Biochemist: A histidine sits among the isoleucines, valines and aromatic rings on the strands of our target, bacterial mannose-1-phosphate guanylyltransferase 1. The binder is a helical miniprotein of 74 residues.

The target sequence is MKSIINKPWGSYTVIENGKDYVVKKLIIKTNEKTSLQSHDYRSEHWIIVQGIAEVTINKETKTIRANENIFIPTKAKHRIANQHNEDLVIIEIWYGKRLEEKDIIRYDDKYNRVTE

The starting binder is GDDDDDDDAGLSRRERRFRLRIRLARAIARLYRRNGGRAPERIPEEAQLALRAAAAGDEAAFDRGLRRFERLRQ

Predicted complex (target, then binder):
């Protein structure tokens, strides 16, 4: 059984760890958002399963709906937000040679984790 | 739709559709690995069609799309 990891914005579950990739399920609750963040050693791909996402990549914000997807380049500043009244469920794919939870720089965080 | 709230002895329809998406995600990740970690900005059309089939619960269409995607990337 895969463990659910609680975060201030919702939760994630690691579905699979493979060679040079990780697949996660994220649930982002109504009116929650991730920090604005970047990663030095991974890129990400997001597939929206349920809900509507407001996605920021660098200085641009887009609305991405269920069954759409978006790529997040390595080192790009990014954030996903749920401004709607249902859970936002996504599949997040990490891709890279060095995939670590510590590979994160936070630039703006509703939950005050920037200095971590 | 169909009996989406059906929790019989098998997986629910929602969980089955989610698992199809996971199969696609795995295939996409393997493509990126073979490309030396360089991911395209957009996934190929075959993968996008498979994603739509997964969301609709159309397993036959999903399998066709996924097989075409995997063969094109070999």
């Amino acid at each position: 059984m895969k463990s659910i990891i609680n975060k201030p914005w919702g939760s994630y579950t690691v579905i699979e760890n493979g060679k040079d990739y990780v697949v996660k399920k994220l649930i982002i609750k109504t009116n929650e958002k991730t920090s604005l963040q970047s990663h030095d050693y991974r890129s990400e791909h997001w597939i929206i399963v349920q809900g509507i996402a407001e996605v920021t990549i660098n200085k641009e914000t887009k609305t991405i709906r269920a069954n759409e997807n978006i790529f997040i380049p390595t080192k790009a500043k990014h954030r996903i937000a749920n401004q709607h009244n249902e859970d936002l469920v996504i599949i997040e794919i990490w891709y890279g040679k060095r995939l670590e939870e510590k590979d994160i720089i936070r630039y703006d965080d509703k939950y005050n984790r920037v200095t971590e | 739709g169909d009996d989406d709230d059906d929790d019989d002895a098998g997986l629910s329809r929602r969980e089955r559709r989610f698992r199809l998406r996971i199969r696609l995600a795995r295939a996409i990740a393997r493509l990126y690995r073979r490309n030396g970690g360089r991911a395209p900005e957009r996934i190929p059309e075959e993968a996008q069609l498979a994603l739509r089939a997964a969301a609709a619960g159309d397993e036959a269409a999903f399998d066709r799309g996924l097989r075409r995607f995997e063969r094109l990337r070999q």

Structural biologist: That histidine is the target's H45, and the binder's first two helices lie against the strands around it. Every structure and binding effect we discuss is computed, not measured.

Biochemist: True or false: compared with the starting design, F18->L changes binding very little.

Structural biologist: False; predicted binding deteriorates. F18, in the binder's first helix, lies against the target's K25, V49 and I91. Leucine keeps V49 and I91 but loses K25, perhaps because it is smaller than the ring. F18 stays.

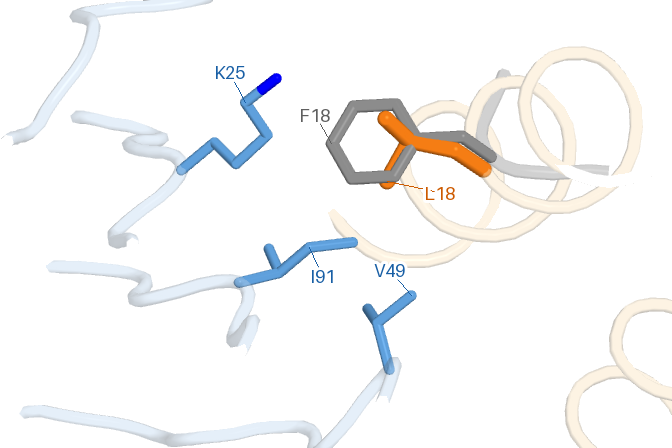
F18->L, with the old side chain in gray, the new one in orange and the target's K25, V49 and I91 in blue. Only one of the repeated predictions is pictured each time, with dashes for its possible hydrogen bonds; only those that persist from model to model count as bonds in the text.

Biochemist: Does A39->G bring about stronger binding than the starting design has?

Structural biologist: Yes, stronger binding is predicted. This binder loop alanine rests on the target's F71, whereas glycine only grazes S43, F71 and Y95. The contacts don't explain the gain, though glycine may let the loop turn more easily. This mutant becomes the best design so far.

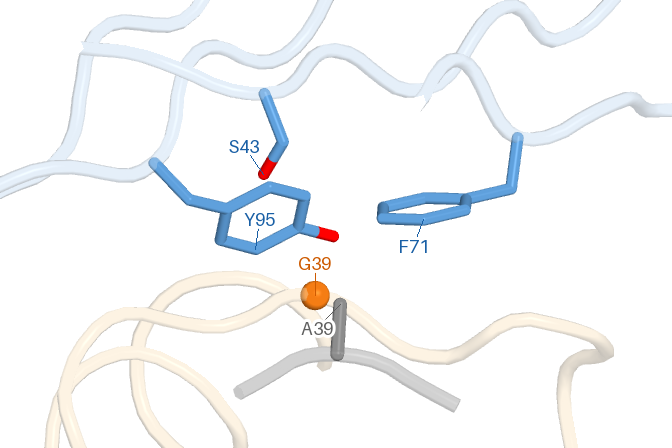
A39->G near the target's S43, F71 and Y95.

Biochemist: If that binder carried I28->D, would binding get stronger?

Structural biologist: No, it is predicted to weaken sharply. I28, in the first helix, covers the target's I93, and with aspartate no reliable complex emerges. Burying a charge against that hydrocarbon side chain is probably too costly. We keep I28.

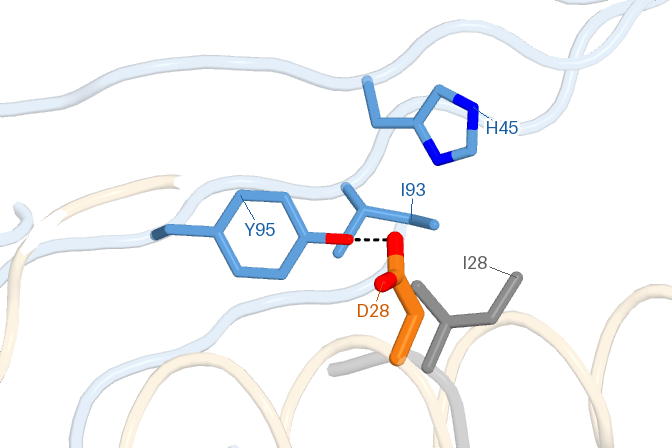
I28->D with the target's H45, I93 and Y95.

Biochemist: Say we engineer F18->L into the best design so far, now with G39. Gain, loss, or no real change?

Structural biologist: A predicted loss. This time leucine holds the target's K25 and V49 but lets go of I91. It seems unable to span the whole patch that phenylalanine covers, so F18 remains.

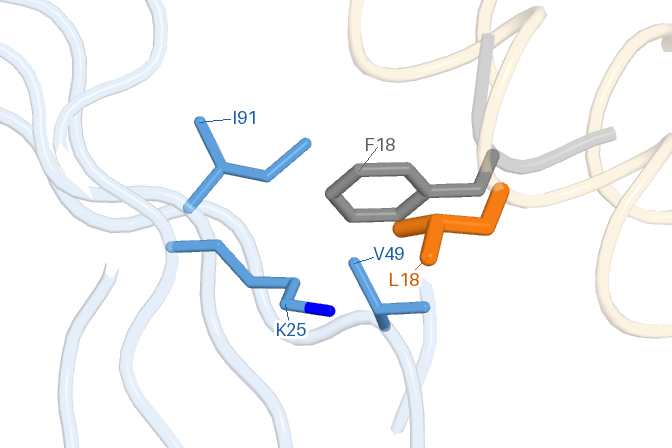
F18->L in the G39 design, with the target's K25, V49 and I91.

Biochemist: What happens to binding in the R21->Q mutant?

Structural biologist: It is expected to go down steeply. R21, in the first helix, lays its long side chain over the target's V49 and I91 and hydrogen-bonds to N67. Glutamine retains only V49, apparently lacking the reach to do both jobs. Arginine stays.

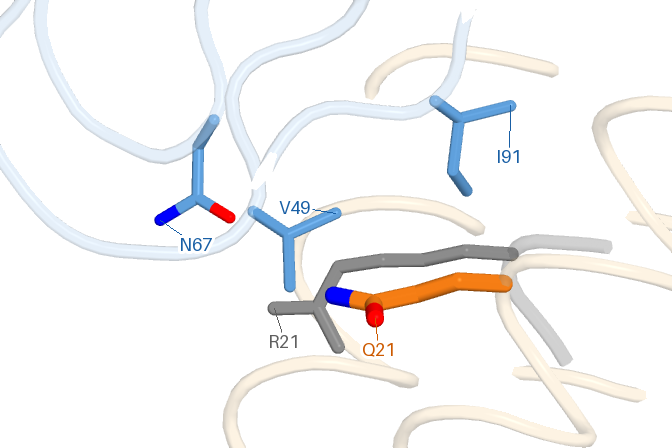
R21->Q with the target's V49, N67 and I91.

Biochemist: True or false: Q48->N together with L51->P changes binding very little.

Structural biologist: False; modelled binding deteriorates. Both sit in the binder's second helix. Q48 only brushes the target's N69, while asparagine hydrogen-bonds to its side chain and backbone and touches E68. Proline keeps leucine's contact with N67 but loses I47. Contacts also shift along the first helix, where F18 leaves V49 and I91. Proline may distort the second helix, but I can't separate the substitutions, and neither is kept.

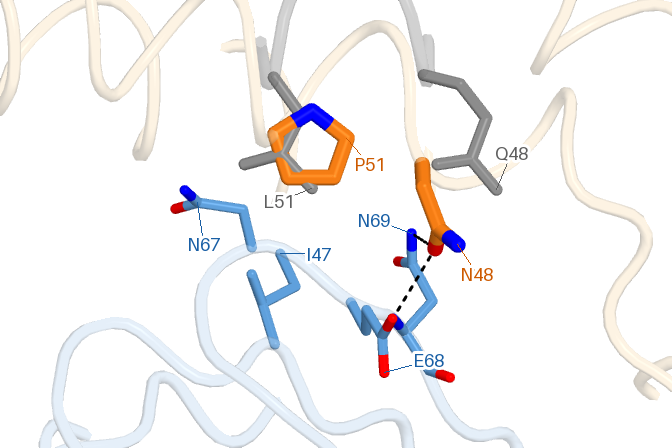
Q48->N and L51->P with the target's I47, N67, E68 and N69.

Biochemist: Does I22->L bind more strongly than the best design so far?

Structural biologist: No, predicted binding weakens. Either residue, on the first helix, meets the target's I15 and I91, so the contacts offer no explanation. Isoleucine's branching may simply fit better, and we retain it.

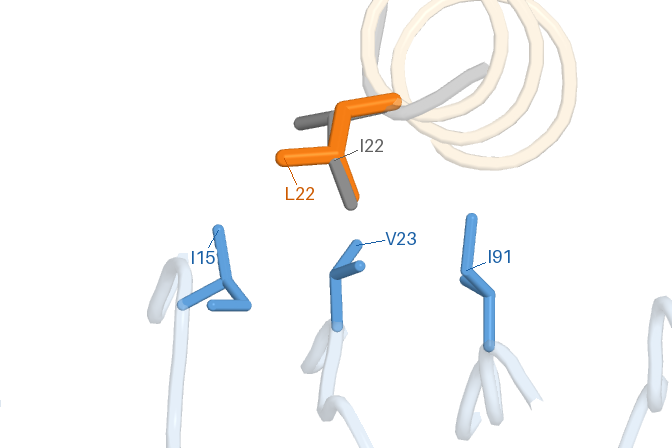
I22->L with the target's I15, V23 and I91.

Biochemist: If the binder carried F18->Y, would binding get stronger?

Structural biologist: No, the prediction is much weaker binding. Tyrosine keeps the target's K25 and I91 but loses V49, while the binder's A55 picks up N67. The added hydroxyl may shift the ring, though that hardly explains so large a drop. The substitution is set aside.

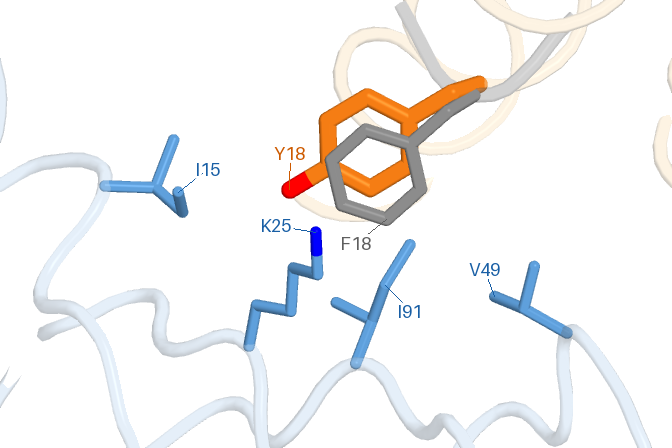
F18->Y with the target's I15, K25, V49 and I91.

Biochemist: Say we combine I22->K and G39->E. Gain, loss, or no real change?

Structural biologist: A large predicted loss, with no trustworthy placement of the binder. Lysine brings a charge where I22 meets the target's hydrophobic I15 and I91. Glutamate brings charge and bulk where G39 skims S43, F71 and Y95. Either could be responsible, and both are dropped.

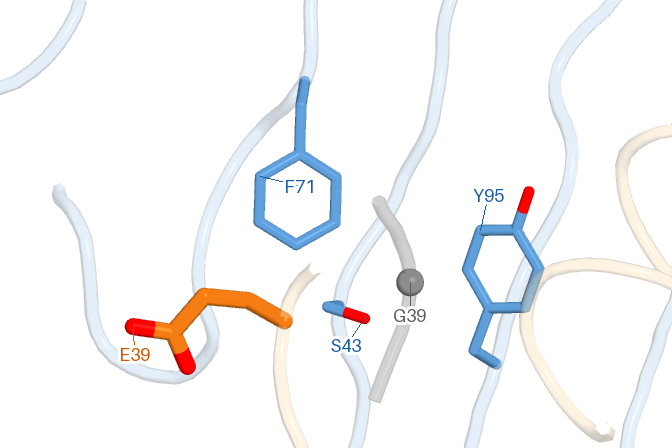
G39->E, with the mutant laid onto the earlier design's pose, near the target's S43, F71 and Y95.

Biochemist: What happens to binding with P44->T?

Structural biologist: It likely goes up, by the prediction. P44, in the second helix, has no lasting target contact. Threonine rests against the target's N69 and hydrogen-bonds to it through the binder's backbone, plausibly using the amide hydrogen that proline lacks. The binder's I28 and Y32 also engage H45, and A25 reaches V23, although I43 leaves N69 and R30 leaves Y21. This is now the best design so far.

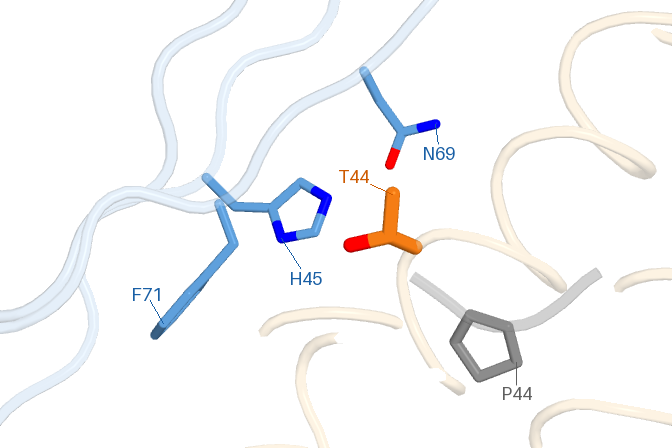
P44->T, with the old binder laid onto the new pose, beside the target's H45, N69 and F71.

Biochemist: True or false: against that design, G36->D changes binding very little.

Structural biologist: True, as computed. This loop glycine has no steady partner. Aspartate hydrogen-bonds to the target's Y95 and forms a salt bridge with K97, while the binder's R21 slips off I91. Such polar pairs may only repay the cost of displacing water. G36 stays.

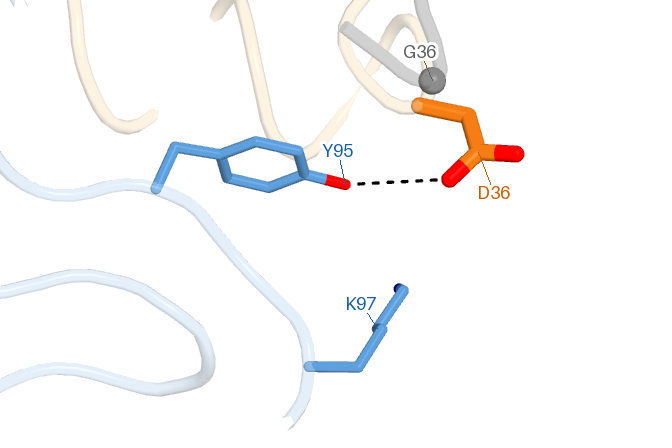
G36->D with the target's Y95 and K97.

Biochemist: Does F18->Y combined with the binder's F69->L bring about stronger binding?

Structural biologist: Yes, stronger binding is predicted. Of phenylalanine's partners on the target, tyrosine keeps only K25. Position 69, in the binder's third helix, makes no steady target contact with either residue. The binder's R21 trades I91 for a hydrogen bond to the backbone of V49, R30 regains Y21, and A25 and R33 lose V23 and Y95.

F18->Y alone fared badly before T44 was present, so its effect may depend on its surroundings. Neither substitution can take the credit alone, and the pair goes forward in the best design so far.

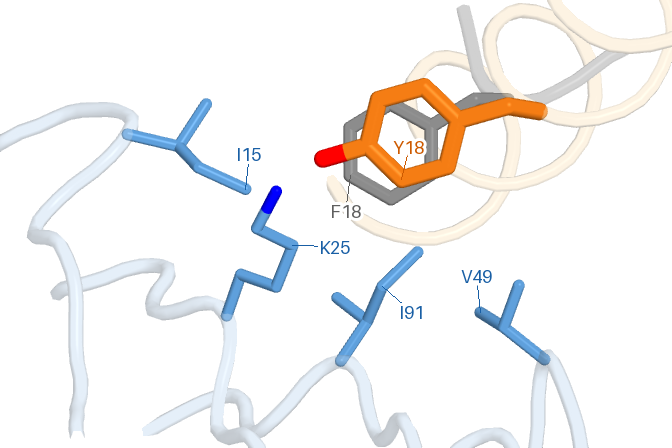
F18->Y, from the double mutant, with the target's I15, K25, V49 and I91.

Biochemist: If this binder carried A29->G, would binding get stronger?

Structural biologist: No, predicted binding stays about the same. A29, in the first helix, touches the target's Y21, while glycine makes only glancing contact with Y21 and I93. The methyl group seems to contribute little, but alanine stays.

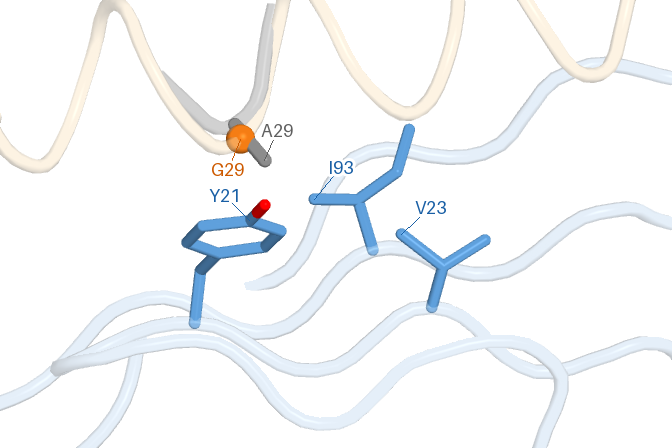
A29->G with the target's Y21, V23 and I93.

Biochemist: Say we put G36->D into this design. Gain, loss, or no real change?

Structural biologist: No real change is predicted. Glycine here just grazes the target's Y95, and aspartate again makes the hydrogen bond to Y95 and the salt bridge with K97. Extra contacts need not mean a better design, and G36 remains.

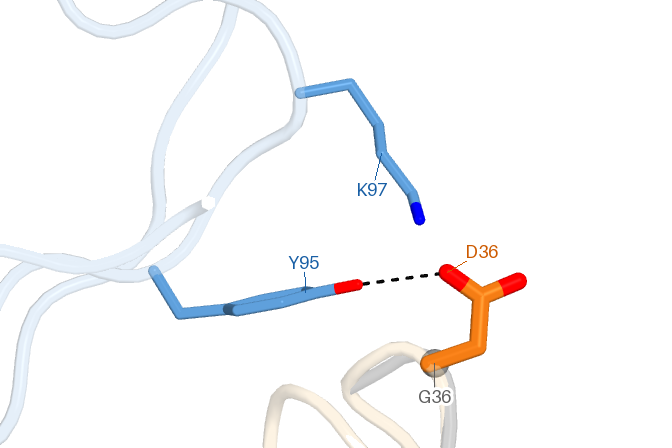
G36->D in the Y18 design, with the target's Y95 and K97.

Biochemist: What happens with A29->G plus P40->V?

Structural biologist: Predicted binding likely stays put. Glycine again loosens the contact with the target's Y21, and valine, in the second helix, leans on F71 as proline does. The binder's A25 gains V23 while T44 loses its close fit against N69. Since A29->G alone is neutral, valine appears tolerated too. Neither is adopted.

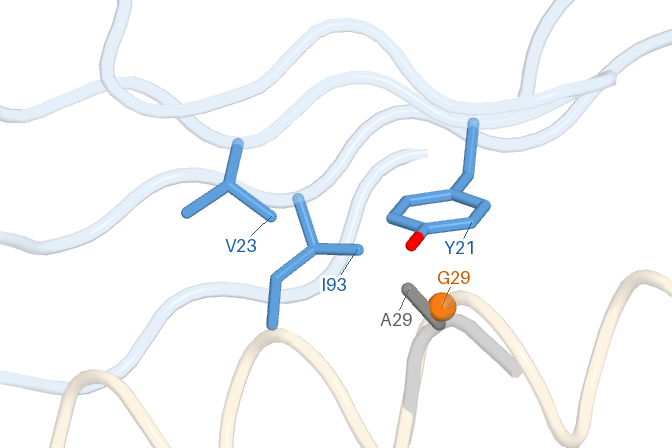
A29->G, from the double mutant, with the target's Y21, V23 and I93.

Biochemist: True or false: R21->I with T44->P changes binding very little.

Structural biologist: False; computed binding deteriorates greatly. Isoleucine preserves arginine's contacts with the target's I47 and V49 but cannot make its hydrogen bonds to N67 and the V49 backbone. Proline gives up N69. The binder's I28 and Y32 also lose their contact and hydrogen bond with H45, and new backbone bonds elsewhere evidently don't compensate. Both changes fit earlier results at these positions, but their shares are unknown. R21 and T44 stay.

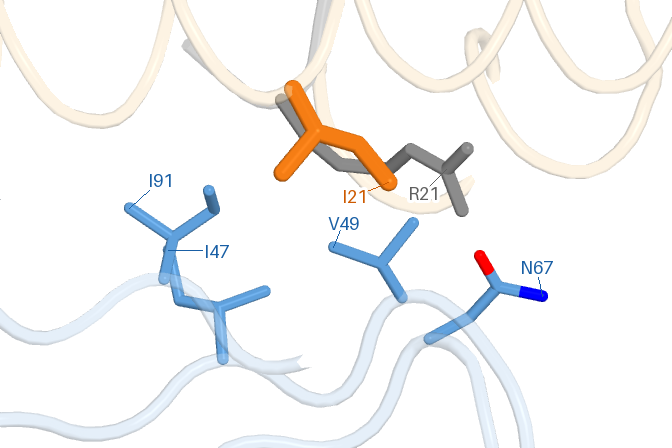
R21->I, from the double mutant, with the target's I47, V49, N67 and I91.

Biochemist: Does D5->E bring about stronger binding?

Structural biologist: No; predicted binding matches the best design so far. Position 5 lies in the binder's acidic N-terminal stretch, where neither residue steadily touches the target. D5 stays.

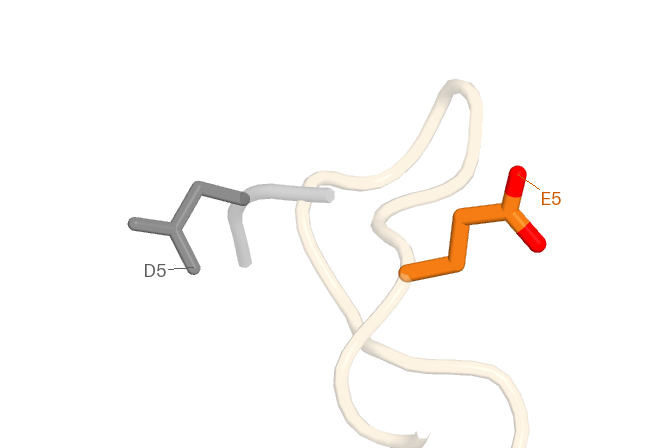
D5->E, with the old binder laid onto the new pose and no target residue close enough to draw.

Biochemist: Which design is best overall?

Structural biologist: The one carrying A39->G, P44->T, F18->Y and F69->L. It is predicted to bind far better than the start, with a confidently modelled interface.

Its sequence is GDDDDDDDAGLSRRERRYRLRIRLARAIARLYRRNGGRGPERITEEAQLALRAAAAGDEAAFDRGLRRLERLRQ

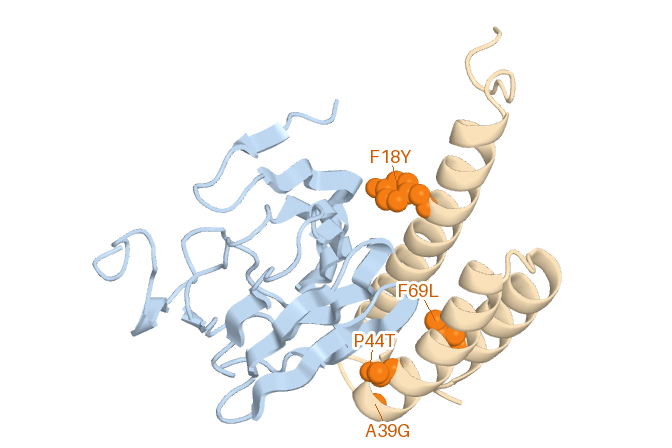
The whole final complex, with the target in pale blue, the binder in pale orange and side chains that differ from the start as orange spheres.

Biochemist: So what does this target want from a binder?

Structural biologist: The predictions favor a first helix that is hydrophobic where it crosses the strands, with isoleucine at 22 against the target's I15 and I91, and at 28 against H45 and I93. They favor arginine at 21, long enough to cover I47 and V49 and still hydrogen-bond to N67. Position 18 prefers an aromatic ring against K25, with tyrosine succeeding only alongside T44 and L69. Glycine is favored at 39, and threonine at 44, where the backbone can bond to N69.

The binder's Y32 on H45, R26 paired with E16, and Q48 and L51 along N67 to N69 complete the modelled interface, though none is tested alone. The changes at 5, 29, 36 and 40 make little difference. The predictions argue against charge on the hydrophobic face, shorter side chains at 21, leucine at 18 or 22, and proline at 44 or, less certainly, 51.